# Single edits to a minibinder against a PITH domain-containing protein

The target was a PITH domain-containing protein from Hymenostomatida, and the sequence used may represent one domain of it.

Target sequence: MMSNMMGNQQQPNIQKNSQEFEDLEPYIDKSKIQCLNQDDKFPLDSALFDKSSNIYLKSECDQQLVIQLGFNAPVKIHHMNFRVPNIDDSAPEHIRLFVNQQNLDFDSCENFVCAQEFDLTNEDFKSSTLLRYVKFQSVNHLTVKNKAFVNILYIIINRFLFKVIEELNKLKFLKLDCLDKLYTKQI

The binding site combined helix, strand and loop residues. It took in the target segment from L130 to K135, a patch around V99 to Q101 and V113 to A115, and residues near L179. The starting design was a 65-residue helical minibinder.

Starting sequence: SLMALADRPFDPEEKRYLRHLRDDFREQWQAQEAGIPDPPGVQAPDVTEAQLRELERFVAAVERQ

In silico complex, binder last:
């Protein structure tokens, strides 16, 4: 009950995200997407852009996926939503994020300096994963290296990346308002 | 000013985000002072000592609530 109610992708979390944050999906350039090691029966294009429930990416050979996204214009990324069809050992466990680097492969994703790296917990699959916002202020290309514990990786990536909606600055957005004040004074 | 908001009550999730933001700015400032470049492709804004200290004072004031 707790995981389904808390991780439910239906009404409460979606409505709150719509009021405070905007999905970055419309800013993704369909000509600039690639997923290394995807199972072709579960392609990246469908997982990103088909809004049907339960559409997911699946790895082909092992527990790793490299998702490469290009945007129409530079974007600011506030948080990510990591969703999975089941919270189990095939869910992504470890994430490495790379900004504005193209043509990365599994070896470079393992050896290059990333913008942010973290482990996911079960709570991440039911909530939002905060990024280090100062490092994601002008993103033209995002590479997401995903690694699961077992042989095959599954991930749901519709409603995956989010930015702040500037026009909804109320008390509920105070943490966002504080960020705007700090950056506005700098500029 | 940021300190003008310090008397407003903040709930635990807001306080958690403010600590996250402070740590983010602090880490960026420390890297700048050590001459460590941003990761490739990252264009982080410069964090000044004044901005960091203001944010640190703000978070401390909020946490004293």
């Amino acid at each position: 009950m707790m995981s389904n109610m808390m991780g439910n992708q239906q009404q409460p979390n979606i409505q709150k995200n719509s009021q405070e944050f905007e999905d970055l999906e419309p800013y993704i350039d369909k000509s600039k997407i690639q997923c290394l090691n995807q199972d072709d029966k579960f392609p990246l294009d469908s997982a990103l852009f088909d809004k049907s429930s339960n559409i997911y990416l699946k790895s082909e050979c092992d527990q790793q996926l490299v998702i490469q996204l290009g945007f129409n214009a530079p974007v600011k990324i506030h948080h990510m939503n990591f969703r999975v069809p089941n919270i189990d050992d095939s869910a992504p466990e470890h994430i490495r994020l790379f900004v504005n680097q193209q043509n990365l492969d599994f070896d470079s994703c393992e050896n290059f300096v990333c913008a942010q790296e973290f482990d996911l917990t079960n709570e991440d699959f039911k909530s939002s994963t905060l990024l280090r916002y100062v490092k994601f202020q002008s993103v033209n290309h995002l590479t997401v290296k995903n690694k699961a514990f077992v042989n095959i990786l599954y991930i749901i990536i519709n409603r995956f990346l989010f930015k702040v909606i500037e026009e909804l600055n109320k008390l509920k957005f105070l943490k966002l308002d504080c960020l705007d004040k700090l950056y506005t004074k700098q500029i | 000013s940021l300190m003008a908001l310090a008397d407003r009550p903040f709930d635990p999730e807001e306080k958690r985000y403010l600590r996250h933001l402070r740590d983010d700015f602090r880490e960026q400032w420390q890297a700048q002072e050590a001459g460590i470049p941003d990761p490739p492709g990252v264009q982080a804004p410069d964090v000044t000592e004044a901005q960091l200290r203001e944010l640190e004072r703000f978070v401390a004031a909020v946490e004293r609530q």

Nothing was measured experimentally, and all structures and outcomes described here were computed predictions. In each round, a script made one edit to the current lead, the best design up to that point.

## Helix 2, helix 3 and the connecting loop

Round 1 tested D24Y in helix 2 of the binder. The aspartate had rested against target R132 and V134 and hydrogen-bonded to the backbone of Y133 and V134. Predicted binding deteriorated sharply versus the starting design, and the edit was dropped. The variant could not be placed reliably on the target. A bulky aromatic ring probably could not reproduce the hydrogen bonds of a small carboxylate held close to the target backbone.

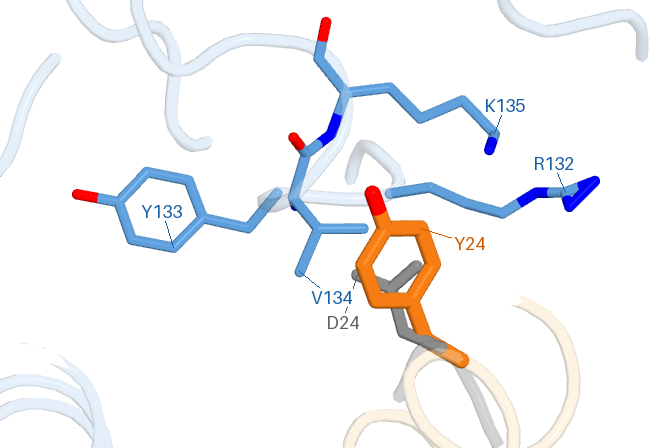
D24Y beside target R132, Y133 and V134, overlaid on the earlier pose, with the old side chain gray, the new one orange and target residues blue. Only one of the repeated predictions is pictured each time, with dashes for its possible hydrogen bonds; some don't hold up in repeat predictions, and the text doesn't count them.

Round 2 tested Q51N in helix 3, where the glutamine had only grazed target L182. The effect on predicted binding was neutral, and Q51 was retained. The shorter asparagine lay against L182 and hydrogen-bonded to its backbone, but these peripheral contacts apparently added little.

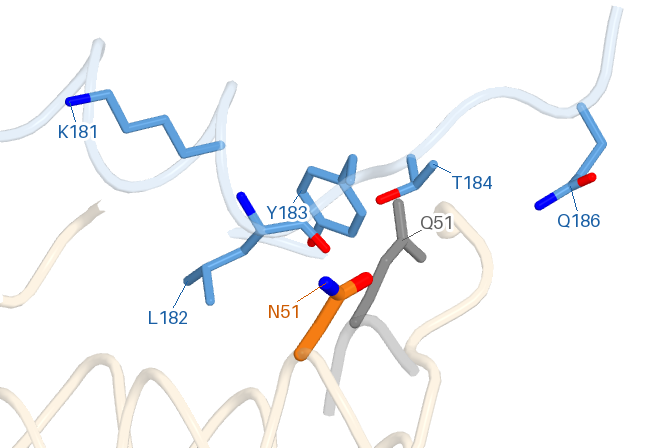
Q51N with target K181, L182 and Y183.

Round 3 introduced V42K in the binder loop, where the valine had packed against target V99 and K135. Here the edit greatly lowered predicted binding and was discarded. No dependable model of the complex emerged. Lysine plausibly spoiled a compact nonpolar contact while bringing a positive charge close to that of target K135.

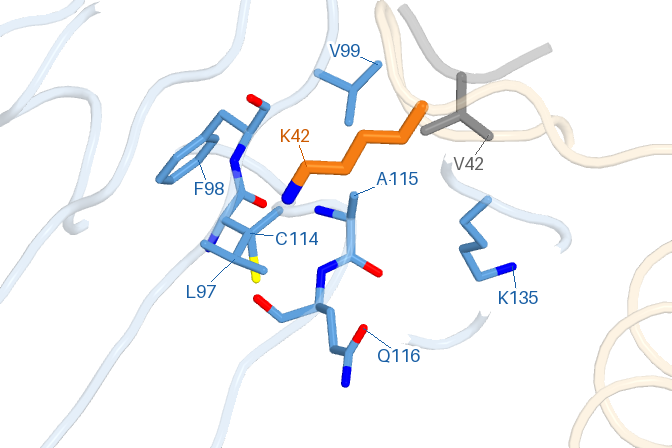
V42K overlaid on the earlier pose, with target V99, A115 and K135.

Round 4 tested D46N at a loop position that had lightly brushed target Q186. The edit pushed modelled binding in neither direction and was not kept. The binder shifted, and the asparagine found no lasting partner, suggesting that the charge at this position mattered little.

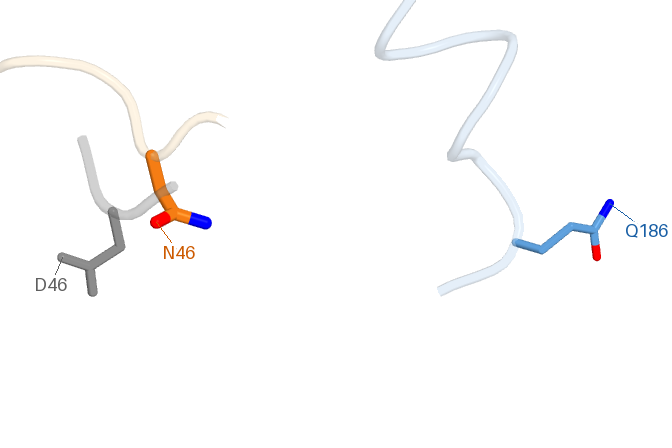
D46N near target Q186.

Round 5 tested D24E, lengthening the side chain that had hydrogen-bonded to the backbone of target Y133 and V134. The edit seemed to hurt predicted binding, so D24 stayed. In a shifted pose, glutamate contacted R132 and Y133 and kept the bond to Y133, but lost the bond to V134. Binder H20 also lost its hydrogen bond to the backbone of target L131. New packing of binder Y17 on target L176 and binder P45 on target I187 did not compensate. Because the charge was unchanged, the extra methylene group was the likely cause.

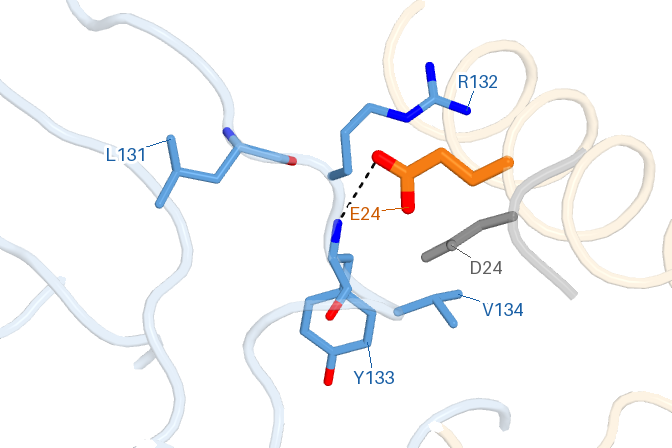
D24E with target L131, R132, Y133 and V134.

## The binder loop and helix 1

Round 6 introduced P45I in the loop, where the proline had lain against target V134 and Y183. Predicted binding improved over the current lead, and the edit was carried forward. As the pose adjusted, isoleucine retained those contacts, reached target Y133 and Q137, and formed a main-chain hydrogen bond with the backbone of V134. Proline lacks an amide hydrogen, so its replacement may have supplied a backbone donor as well as a broader nonpolar surface.

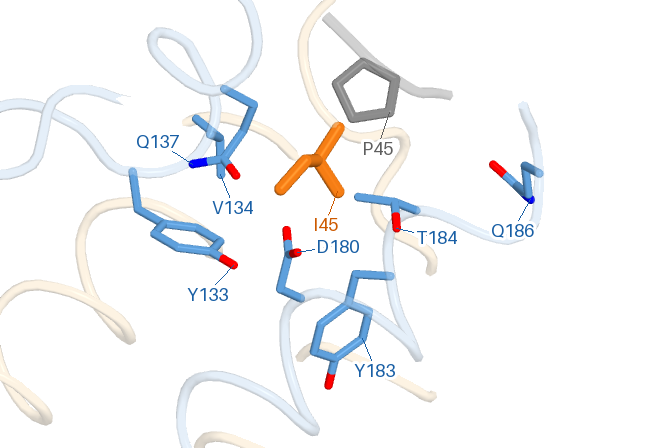
P45I among target Y133, V134, Q137 and Y183.

Round 7 tested I45F, replacing the isoleucine seated among target Y133, V134, Q137 and Y183. The effect on computed binding was detrimental, and I45 was retained. Phenylalanine preserved the backbone hydrogen bond but packed only against V134. The bond alone therefore appeared insufficient, and the branched aliphatic chain probably fitted this surface better than a flat ring.

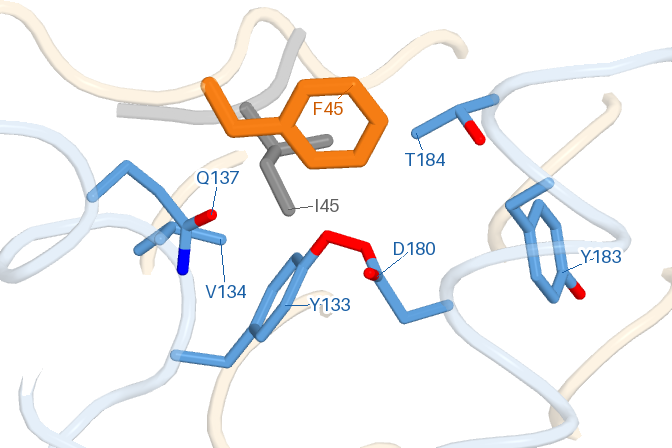
I45F among target Y133, V134, Q137 and Y183.

Round 8 tested L5I in helix 1, where the leucine had made marginal contact with target K175 and C178. Here the edit kept predicted binding steady and was not adopted. Isoleucine only skimmed K175, while binder P40 gained a backbone hydrogen bond to target Q101. Exchanging similar side chains at such a loose contact presumably changed little.

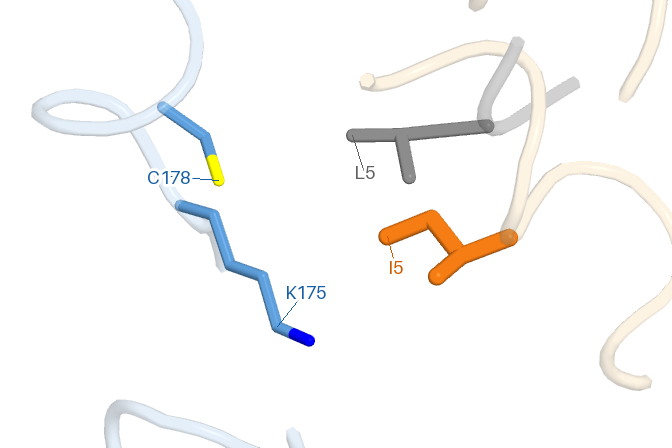
L5I near target K175 and C178.

Round 9 introduced V42Y at the loop valine that sat against target V99 and K135. The edit pushed predicted binding downward and was rejected. Tyrosine kept those partners and added target A115. However, binder P39 lost contact with target C114 and A115, and binder G41 lost its backbone hydrogen bond to target N100. The larger ring probably displaced the neighboring loop, which, together with the lysine result, suggested a preference for a small nonpolar residue.

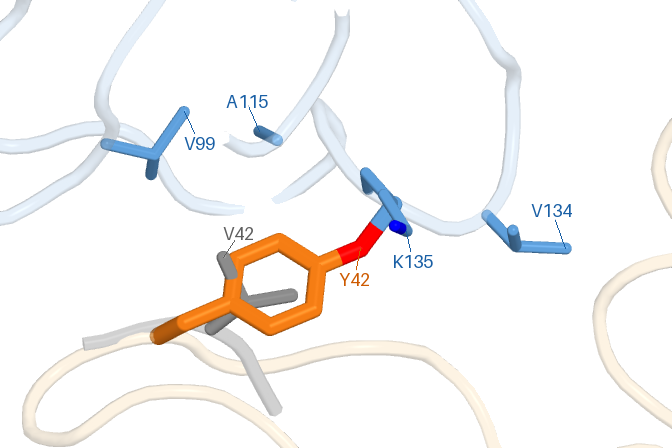
V42Y with target V99, A115 and K135.

Round 10 tested P40G, removing a loop proline that rested on target V113 in the current lead. The edit seemed to help predicted binding and was carried forward alongside P45I. Glycine gave up the V113 contact and formed a backbone hydrogen bond to target Q101. Elsewhere, binder D24 gained a backbone hydrogen bond to target R132 and packing on Y133, while binder F25 and P39 lost contact with target Y133 and A115, respectively. Glycine's flexibility may have let the loop settle more comfortably. The Q101 bond was unlikely to be the whole explanation, since it had appeared in round 8 without benefit.

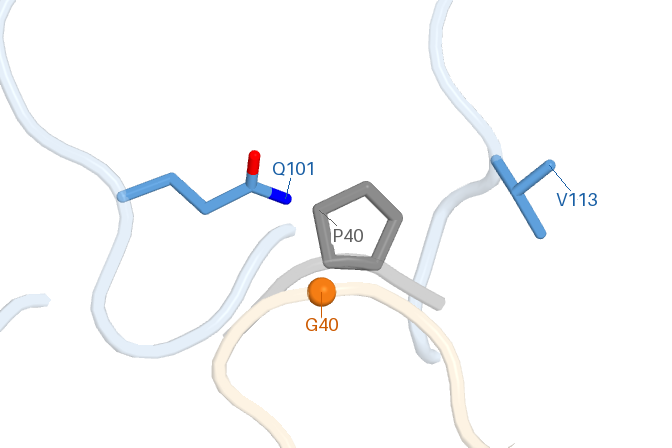
P40G with target Q101 and V113.

## Helix 2 against the target backbone

Round 11 applied D24E to the updated lead. The aspartate now packed along target R132, Y133 and V134, made hydrogen bonds to each, and formed a salt bridge with R132. Predicted binding deteriorated sharply versus the current lead, and D24 was kept. The binder moved, leaving glutamate with only packing on R132 and a hydrogen bond to the Y133 backbone. Binder E27 also stopped packing against target R132. As in round 5, the longer side chain appeared unable to match the geometry of aspartate, and this time there was a more extensive network to disturb.

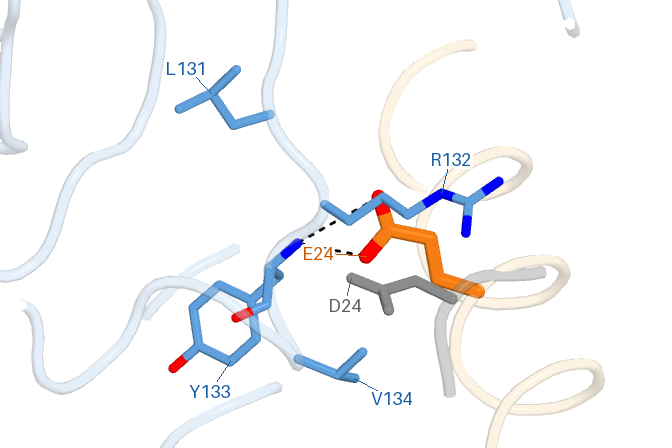
D24E alongside target L131, R132, Y133 and V134.

## The flanking helices and the loop edge

Round 12 tested L2M in helix 1, where the leucine had leaned on target L179. The effect on modelled binding was neutral, and L2 remained. The pose shifted and methionine made only glancing contact with L179, implying that this packing contributed little.

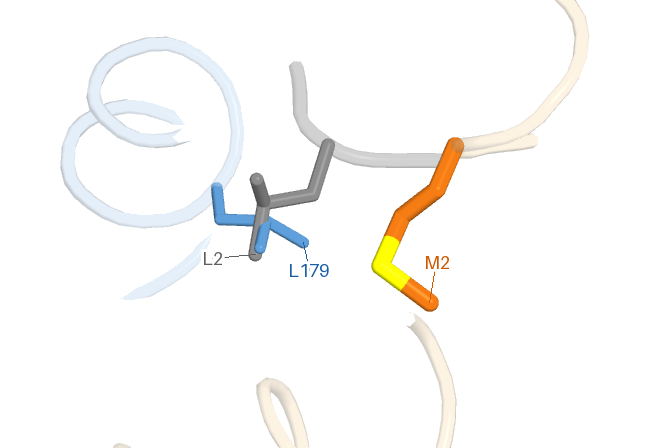
L2M near target L179, with the old binder overlaid on the new pose.

Round 13 introduced L5F at a helix 1 position that by then had no consistent target partner. Here the edit left expected binding unchanged and was not retained. In a shifted pose, phenylalanine reached target L174, and binder F25 regained contact with target Y133. The contacts did not explain why this added packing brought no gain.

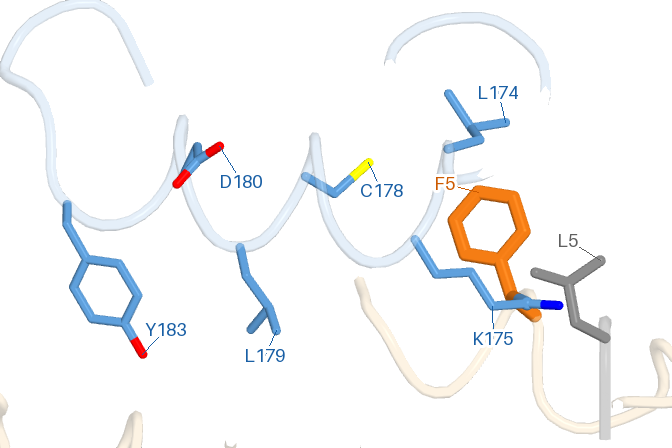
L5F with target L174, K175, C178 and L179.

Round 14 tested Q51E in helix 3, where the glutamine had no stable contact with the target. The edit moved predicted binding neither up nor down, and the lead was unchanged. Glutamate was equally unengaged, so its charge was probably accommodated by solvent.

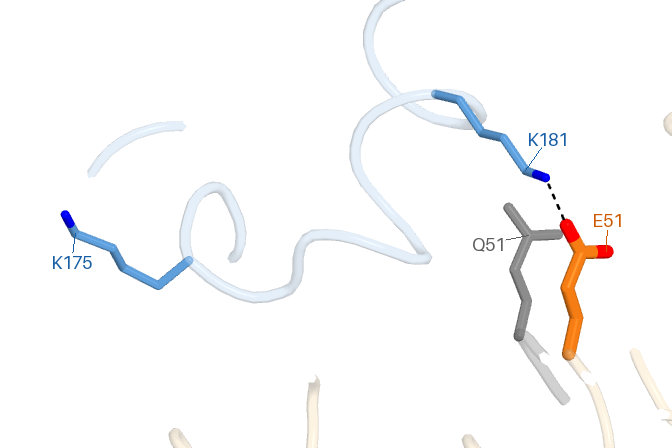
Q51E with target K175 and K181.

Round 15 tested Q43E at a loop residue that had just grazed target V134. The edit seemed not to matter for predicted binding and was set aside. Glutamate touched V134 just as lightly, although the pose shifted and binder F25 again met target Y133. Unlike its neighbor V42, this side chain appeared to have little role in the interface.

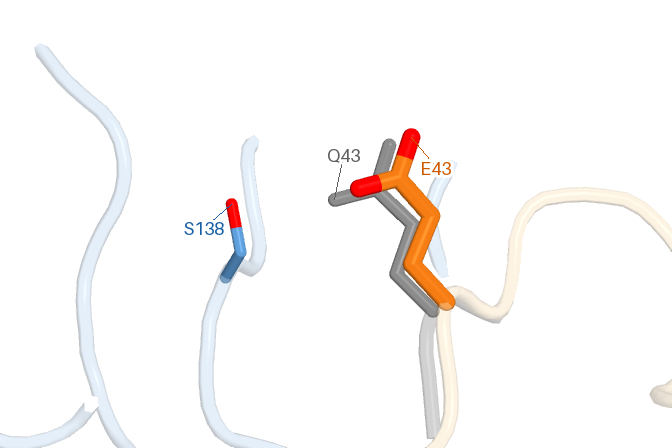
Q43E near target S138.

Round 16 introduced F58Y in helix 3, where the phenylalanine no longer contacted the target persistently. Predicted binding held steady versus the current lead, and the edit was not kept. Tyrosine lay against target K175 and L179 in a shifted pose. Binder F25 gained contact with target Y133, while binder L2 lost its contact with target L179, so the edit may simply have traded one peripheral contact for another.

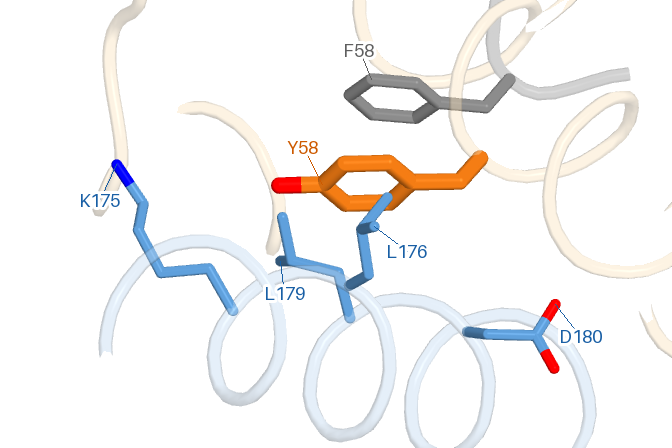
F58Y with target K175, L176 and L179.

## The interface as a whole

The best design carried P40G and P45I. It was predicted to bind far better than the starting design, and its interface was modelled with confidence.

Final sequence: SLMALADRPFDPEEKRYLRHLRDDFREQWQAQEAGIPDPGGVQAIDVTEAQLRELERFVAAVERQ

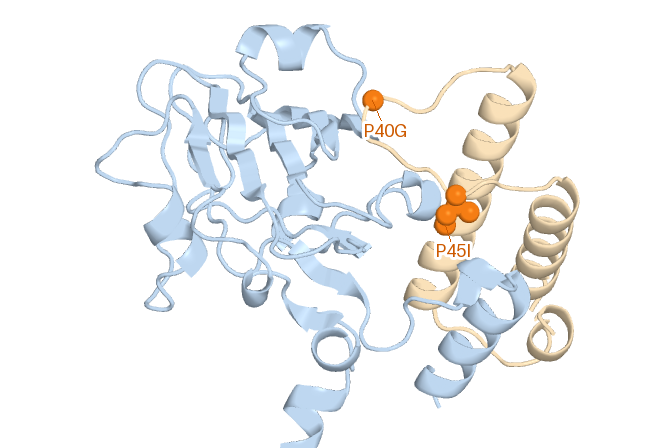
The final complex, with the target pale blue, the binder pale orange and the side chains that differ from the start shown as orange spheres.

The predictions favored a binder that closely engaged target L130 to K135, including its backbone. Binder position 24 called for aspartate, whose short carboxylate reached the backbone of target Y133 and V134 while pairing with R132. Tyrosine and even glutamate were disfavored. Binder Y17, H20, F25 and E27 were among the supporting contacts along helix 2, although their preferences were not tested.

In the binder loop, the predictions favored flexible glycine at position 40 beside target Q101, and compact, nonpolar valine at position 42 against target V99 and K135. At position 45 they favored isoleucine, which combined branched aliphatic packing with a backbone hydrogen bond to target V134. They argued against lysine or tyrosine at position 42, phenylalanine at position 45, and proline at position 40 or 45. The edits tried at binder positions 2, 5, 43, 46, 51 and 58 made little difference, so predicted binding appeared to depend more on side-chain fit and backbone hydrogen bonding at the center of the site than on extra contacts at its edge.